Designing a minibinder against a Flavobacteriaceae viral A-type inclusion protein

The chemical problem at this site is how to grip a helical surface rich in methionine, whose side chains are greasy and flexible, while also accommodating the acidic and polar groups beside them. The target is the viral A-type inclusion protein from a Flavobacteriaceae bacterium, possibly just one domain of it, and the binder has 66 residues. All structures and outcomes here are computed predictions, and none comes from an assay.

Target sequence: MRILLLFVALSAALSCQQNPKDSEKYAQMERILAVHDEVMPEMGTISGLIGQLEPRFMADSTLVEFGSSVEDLKQANGAMMQWMMDFSEDFSTDEIMGKTQIDEAKQSLLDRYEDSANRLKNQMLGAIDKAQELTKGE

Starting binder: DDEKRENRIKTLFIEVNAMKKFFKIQGDKEKVKELKDALKQAVKKEKNPELKKAYLTLYKMFLNAQ

Folding the sequences together gives this model.
Amino acid sequence: MRILLLFVALSAALSCQQNPKDSEKYAQMERILAVHDEVMPEMGTISGLIGQLEPRFMADSTLVEFGSSVEDLKQANGAMMQWMMDFSEDFSTDEIMGKTQIDEAKQSLLDRYEDSANRLKNQMLGAIDKAQELTKGE
Amino acid sequence: DDEKRENRIKTLFIEVNAMKKFFKIQGDKEKVKELKDALKQAVKKEKNPELKKAYLTLYKMFLNAQ
């Protein structure tokens, strides 16, 4: 009885001891989400550029840089789609919202997603810049 | 801050769910059209500006999809 009551009291104290939003892992999660939020609207930009360039390439296959640019744009949007699906499978909603602590074993996942989010941003913006230069030459 | 973060999370799951559905139905022109129409209606009906923006981005992304 007394040992069980101490166990219950200790468990309650541990449950309330740390706010998950105060952790360094949560700060890293916030950085990852901030990168995603920055570039997600560019998926629409990429689709628009594909819609401008692909018909030109299909009408004149000698425009090889239009074809190359369309492929880069499609790969960039596909990479973002896959990134979001993988991310949502690797982290629970409660971890993402800060309702529970991110598991210590997931530190390497956070590192990989922060790196891949920044690489994806560069890939997407690079594909857009290339495509926009081609539309200017029209 | 908590409202802004909650909207960000809702946006993420709207995006993921739309993409999961698209992967399941890609190549079926009738079902892809239904997804695009649903996104267009979601843009029209959504009152939360952050979620509305998410639906609009998805609609634009799938505009030329089959």

The starting binder works mainly through its first helix. Its Arg5 and Arg8 meet the target's acidic side chains, while its Leu12, Val16, Met19 and Phe23 lie against target methionines. The third helix adds contacts around target Met40, Met43 and Ser47. Every mutation below is in the binder and is made on the best design so far.

Carrying p.Arg5Leu in the first helix and p.Thr57Ile in the third, the binder is predicted to bind far more weakly than the start. Binder Arg5 had a salt bridge to target Glu30 and hydrogen bonds to target Tyr26 and the Ile96 backbone, while binder Thr57 rested on target Met40 and Pro41. The mutant has no reliable placement. Leucine cannot replace those polar bonds, but either mutation could be responsible, and both are dropped.

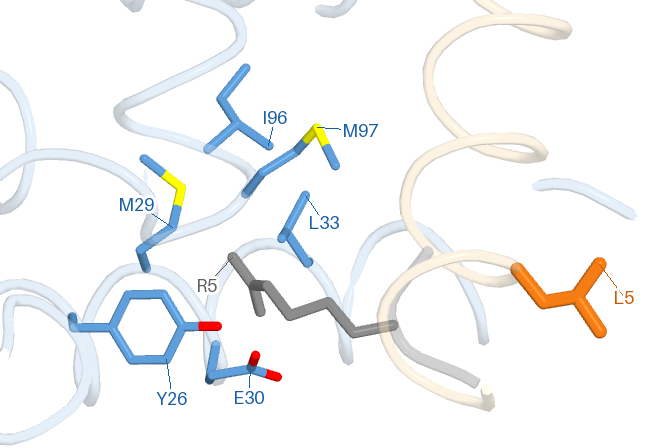
Binder p.Arg5Leu overlaid on the earlier pose, with the old side chain gray, the new one orange, and target Tyr26, Glu30 and Ile96 among the residues in blue. Each close-up shows one of several predicted models, with close polar atoms joined by dashes; a bond that most other predictions lack is treated as absent in the text.

With p.Glu6Asp and p.Phe22Tyr, both in the first helix, predicted affinity stays about the same. Tyrosine lies on target Met81 as phenylalanine did, and the shorter aspartate gives up a marginal touch on target Met97. Binder Arg5 also loses its hydrogen bonds, without an evident net cost. Neither mutation is kept.

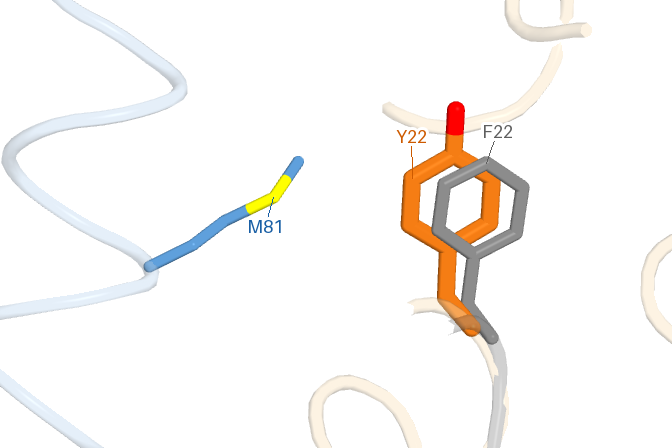
Binder p.Phe22Tyr beside target Met81.

For modelled binding, p.Phe13Lys in the first helix is beneficial, and it is carried forward. Phenylalanine sat against target Thr93, which lysine only grazes. Binder Met19 gains target Met40, while binder Leu12 and Phe22 lose target Met84 and Met81, respectively. These contacts do not readily explain the gain.

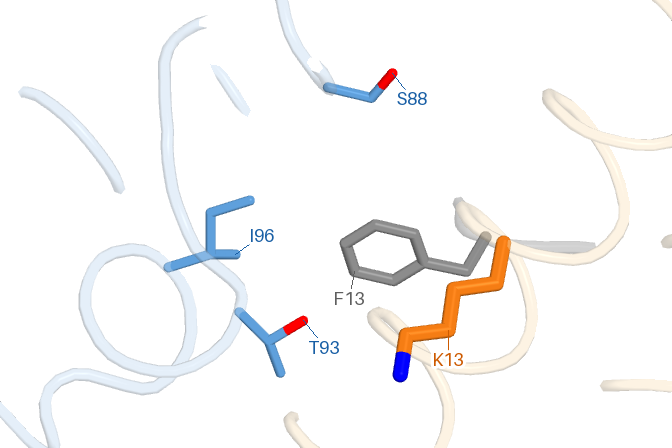
Binder p.Phe13Lys near target Ser88, Thr93 and Ile96.

The first-helix pair p.Arg5Ile and p.Glu15Ile is predicted to be strongly detrimental relative to the best design so far. Binder Ile5 only brushes the patch where arginine made polar bonds. Binder Ile15 still covers target Met40 and Met84 but lacks glutamate's hydrogen bond to target His36. Lost polar bonding at either position could account for the drop, and the pair is discarded.

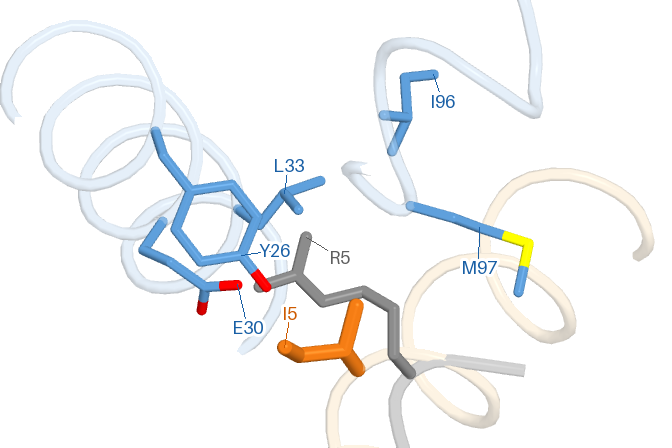
Binder p.Arg5Ile near target Tyr26, Glu30 and Met97.

After p.Phe23Ile in the first helix, predicted binding remains comparable. The ring spanned target Met81 and Met85, whereas isoleucine reaches only Met85, so a smaller hydrophobic group seems adequate here. The binder retains Phe23.

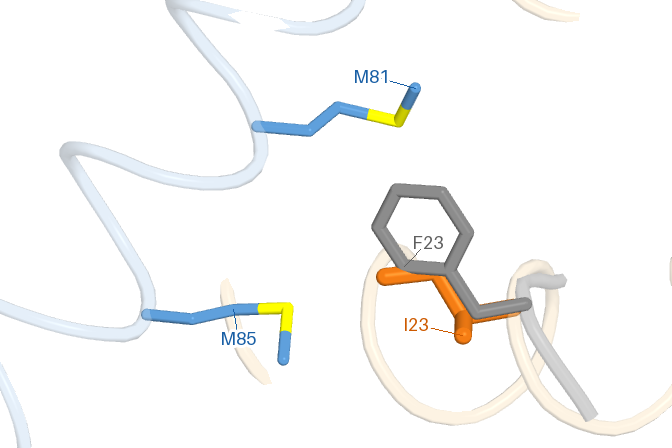
Binder p.Phe23Ile beside target Met81 and Met85.

Carrying p.Arg5Ala alone, the binder forms a far weaker predicted interaction and cannot be placed with confidence. This mutant isolates binder Arg5, which is retained. Alanine has neither the charge to pair with target Glu30 nor side-chain donors for target Tyr26 and the Ile96 backbone, so it probably removes an anchor.

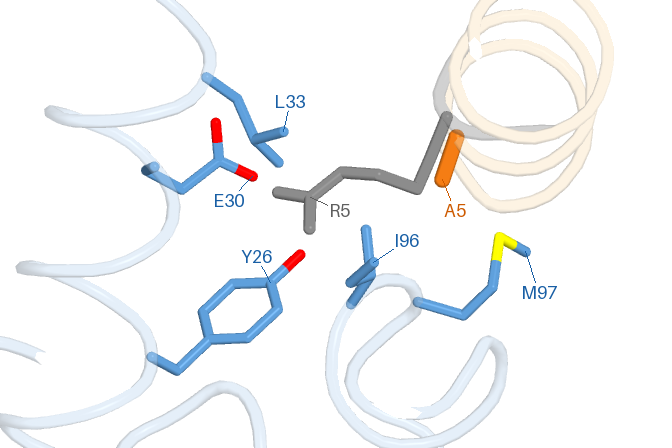
Binder p.Arg5Ala overlaid on the earlier pose, with target Tyr26, Glu30 and Ile96.

Predicted affinity falls sharply for the mutant combining p.Arg5Tyr with p.Asn64Asp, in the loop after the third helix. Tyrosine lies against target Lys21 and reproduces none of arginine's network. Aspartate loses asparagine's hydrogen bond to the backbone of target Ser47, perhaps because it has no side-chain donor. The two effects cannot be separated, and neither mutation stays.

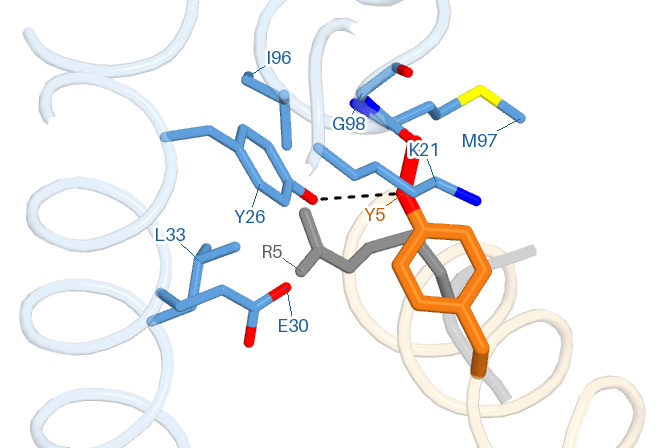
Binder p.Arg5Tyr with target Lys21, Tyr26 and Glu30.

For predicted binding, p.Met19Arg in the first helix is highly detrimental and is rejected. Binder Met19 was nestled among target Met40, Met43, Met81 and Met84, and the mutant finds no dependable binding arrangement. The likely reason is the cost of burying a charge among nonpolar side chains.

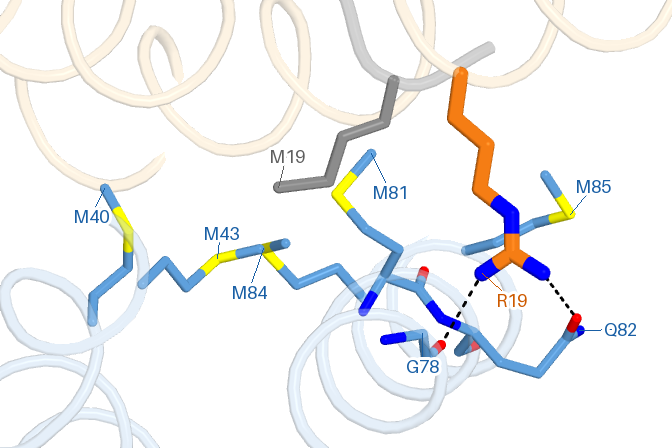
Binder p.Met19Arg among target Met40, Met43, Met81 and Met84.

The neighbouring p.Lys20Tyr is expected to be very harmful to binding relative to the best design so far. Lysine leaned on target Met85, and with tyrosine the binder's position becomes uncertain. A rigid ring may fit poorly where a flexible chain lay, though that modest contact hardly explains so large a loss. Lysine stays.

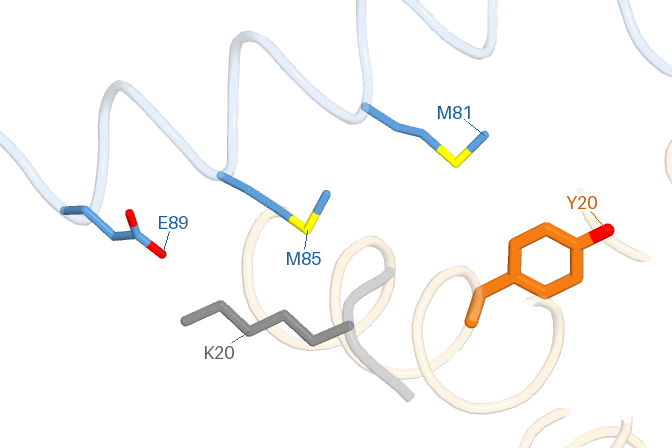
Binder p.Lys20Tyr overlaid on the earlier pose, with target Met81, Met85 and Glu89.

Modelled binding deteriorates after p.Leu58Ala in the third helix, so leucine is retained. It only skimmed target Met40, and alanine makes no lasting contact. However, binder Glu15 loses its hydrogen bond to target His36, and binder Met19 loses target Met40. This suggests that leucine supports neighbouring interface residues.

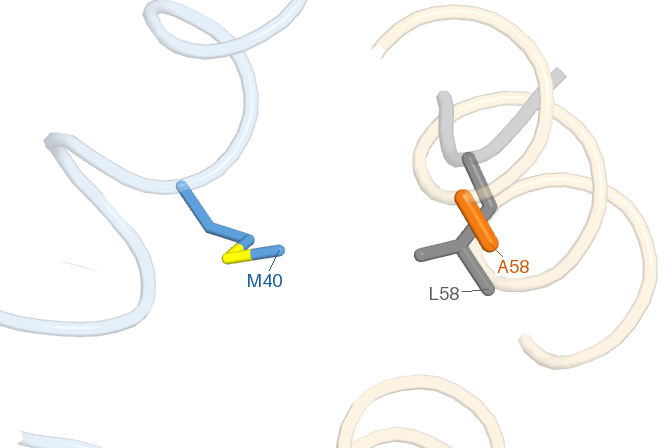
Binder p.Leu58Ala near target Met40.

With p.Leu12Phe in the first helix and p.Met61Val in the third, the binder forms a stronger predicted interaction, and both are adopted. Leucine was contacting target His36, and phenylalanine extends that to target Met84 and Phe87. Valine gives up target Met81 but preserves the packing on target Met43 and a backbone hydrogen bond to target Ser47. The ring's broader coverage is a plausible explanation, although neither mutation is tested alone.

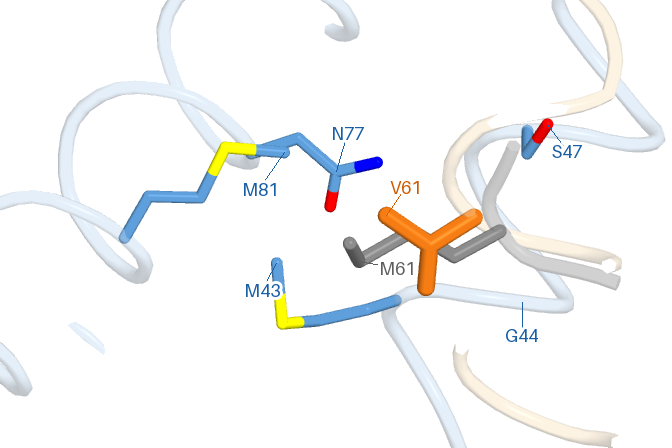
Binder p.Met61Val with target Met43, Ser47 and Met81.

For the mutant with p.Arg5Tyr and p.Phe12Ser, computed affinity goes down steeply, and no trustworthy complex emerges. The binder gives up both the arginine that paired with target Glu30 and the ring that covered target His36, Met84 and Phe87. Since losing arginine alone is already costly, serine's share is unknown. Both are set aside.

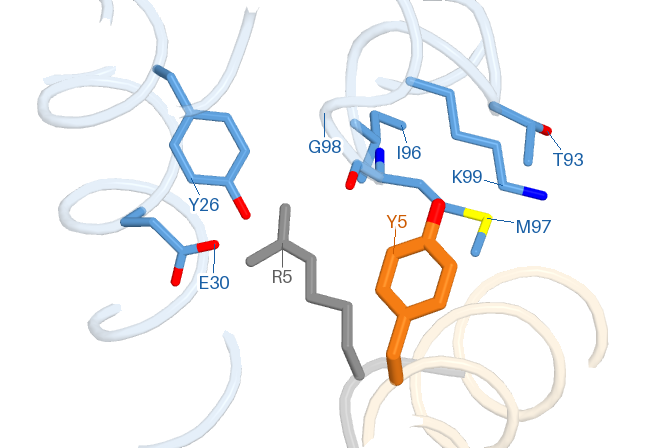
Binder p.Arg5Tyr overlaid on the earlier pose, with target Tyr26, Glu30 and Ile96.

For predicted binding, p.Ile9Met in the first helix is beneficial, and it joins the design. Methionine keeps isoleucine's contacts with target Ile96 and Met97 and adds target Thr93. Its longer, unbranched chain probably follows this surface more closely.

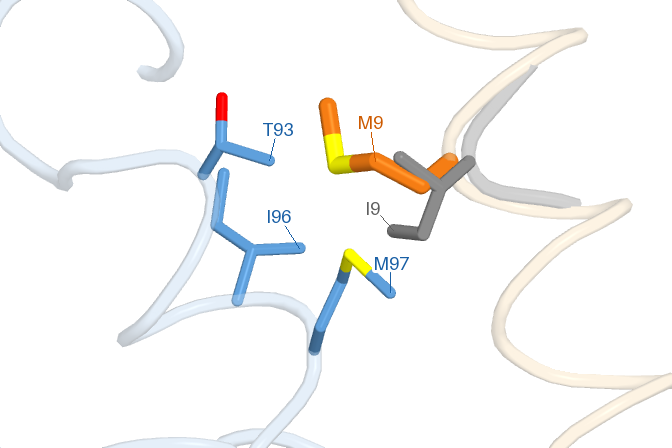
Binder p.Ile9Met against target Thr93, Ile96 and Met97.

Combining p.Glu15Asp with the third-helix p.Phe62Ile is expected to weaken binding greatly, and the pair is dropped. Aspartate still hydrogen-bonds to target His36 but no longer reaches target Met84, and isoleucine loses phenylalanine's contact with target Met81. Binder Phe12 also slips off target Met84. Keeping the hydrogen bond apparently does not make up for shorter reach across the methionines.

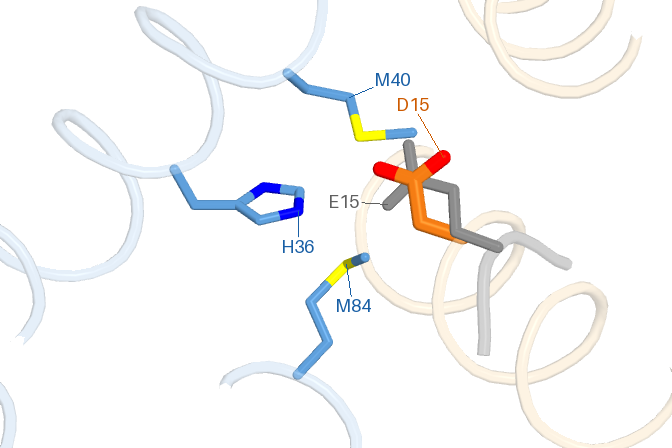
Binder p.Glu15Asp with target His36, Met40 and Met84.

After p.Phe12Tyr and p.Glu15Phe, modelled binding deteriorates markedly, and neither is kept. Tyrosine preserves the ring's contacts and adds a hydrogen bond to the backbone of target Met84. Binder Phe15 picks up target Met43 but forfeits the hydrogen bond to target His36. That loss, crowding or a poorly accommodated hydroxyl could each outweigh the added contacts.

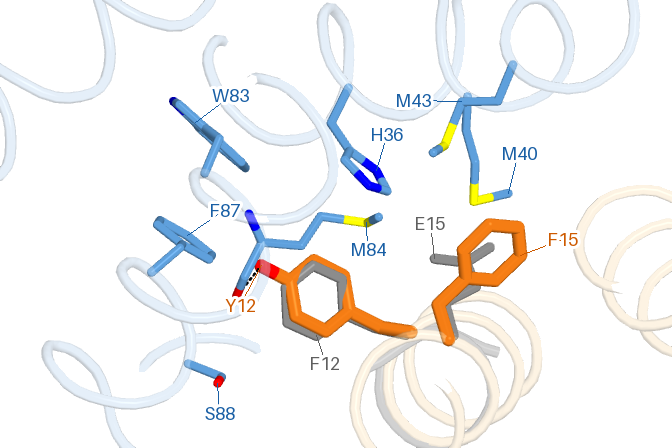
Binder p.Phe12Tyr and p.Glu15Phe with target His36, Met43, Met84 and Phe87.

Carrying p.Leu58Phe, the binder is predicted to hold the target far more weakly. Leucine by now rests on target Met40. The ring reaches target Met84 as well, but binder Phe12 and Val16 both lose that residue, as though displaced. Given the alanine result, this position seems to need a medium-sized side chain, and leucine remains.

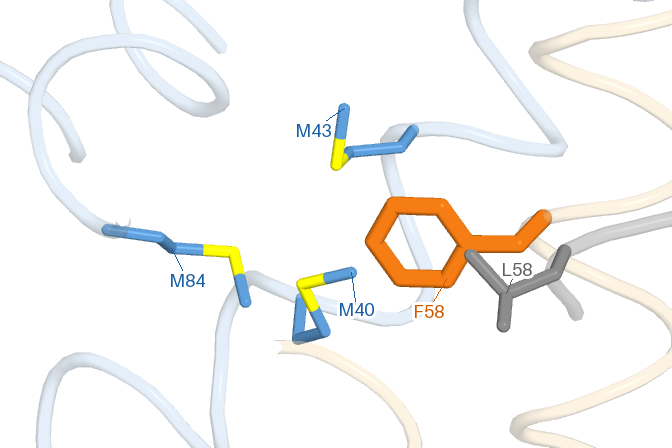
Binder p.Leu58Phe near target Met40, Met43 and Met84.

Predicted affinity goes up with p.Met19Phe, which is carried forward. Phenylalanine maintains the contacts with target Met40, Met43, Met81 and Met84 and adds target Met85. Aromatic rings interact well with methionine sulfur, so this pocket appears to welcome nonpolar bulk where it did not tolerate arginine's charge.

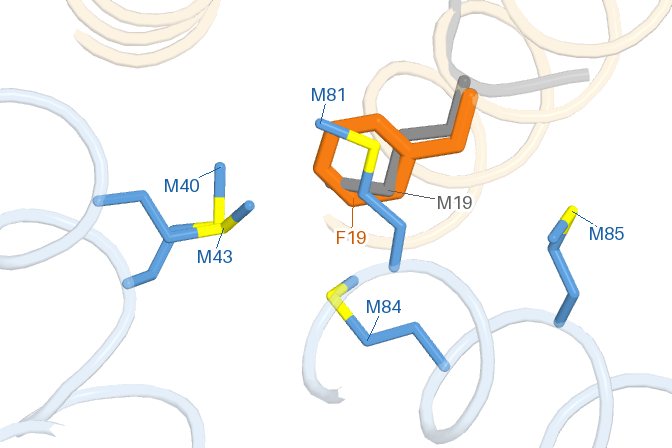
Binder p.Met19Phe among target Met40, Met43, Met81, Met84 and Met85.

For computed binding, p.Asp2Glu at the start of the first helix is roughly neutral and is not adopted. Aspartate has no persistent partner at this stage, whereas glutamate forms a salt bridge with target Lys99, and binder Arg5 gains a hydrogen bond to the backbone of target Met97. Competition from water may leave these peripheral bonds worth little.

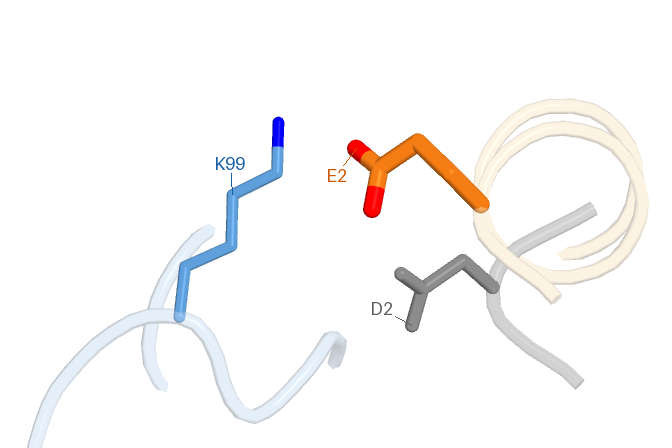
Binder p.Asp2Glu beside target Lys99.

Together, p.Val16Phe in the first helix and p.Lys60Tyr in the third are predicted to be detrimental to binding, and both are left out. Phenylalanine keeps valine's contacts with target Met85 and Ser88 but loses target Met84. Tyrosine preserves the backbone hydrogen bond to target Ser47. A ring may be too bulky at binder position 16, but the pair does not establish that.

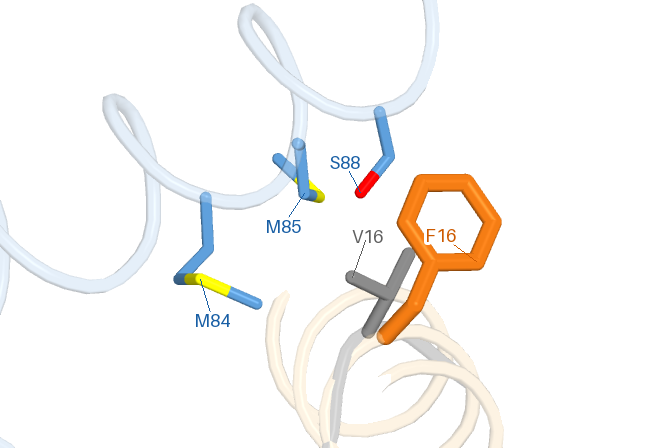
Binder p.Val16Phe with target Met84, Met85 and Ser88.

The best design overall carries p.Ile9Met, p.Leu12Phe, p.Phe13Lys, p.Met19Phe and p.Met61Val. It is predicted to bind far better than the start, and its interface is modelled with confidence.

Final binder: DDEKRENRMKTFKIEVNAFKKFFKIQGDKEKVKELKDALKQAVKKEKNPELKKAYLTLYKVFLNAQ

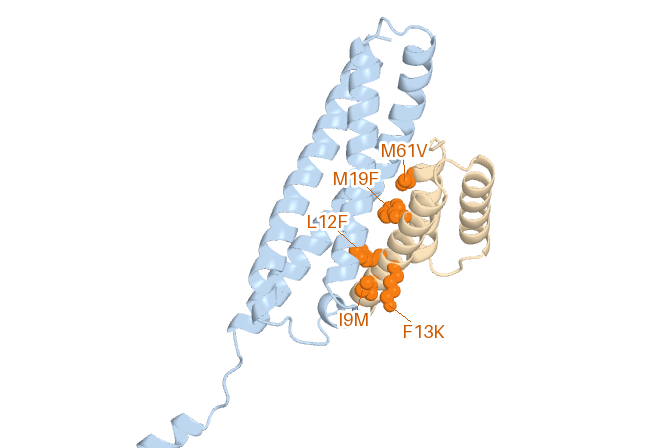
The whole final complex, with the target pale blue, the binder pale orange and the side chains that differ from the start as orange spheres.

The predictions favor a binder that combines a polar anchor with well-fitted hydrophobic packing. The anchor is binder Arg5, which engages target Tyr26, Glu30 and the Ile96 backbone, alongside binder Arg8 paired with target Glu30 and Asp37. For packing, they favor an aromatic ring at binder position 19 in the methionine cluster and a flexible methionine at position 9. Binder Phe12 and Val61 are supported as a pair, and Lys13 is preferred to phenylalanine for unclear reasons. Binder Leu58 and Lys20 look worth keeping, as do Glu15, Val16, Phe62 and Asn64, although the evidence for those four comes only from double mutants.

The predictions argue against replacing binder Arg5, putting a positive charge at position 19 or a tyrosine at 20, and making position 58 much smaller or larger. They also suggest that a new contact is no guarantee of a gain, especially when it comes at the expense of a neighbour's hold on the target's methionines.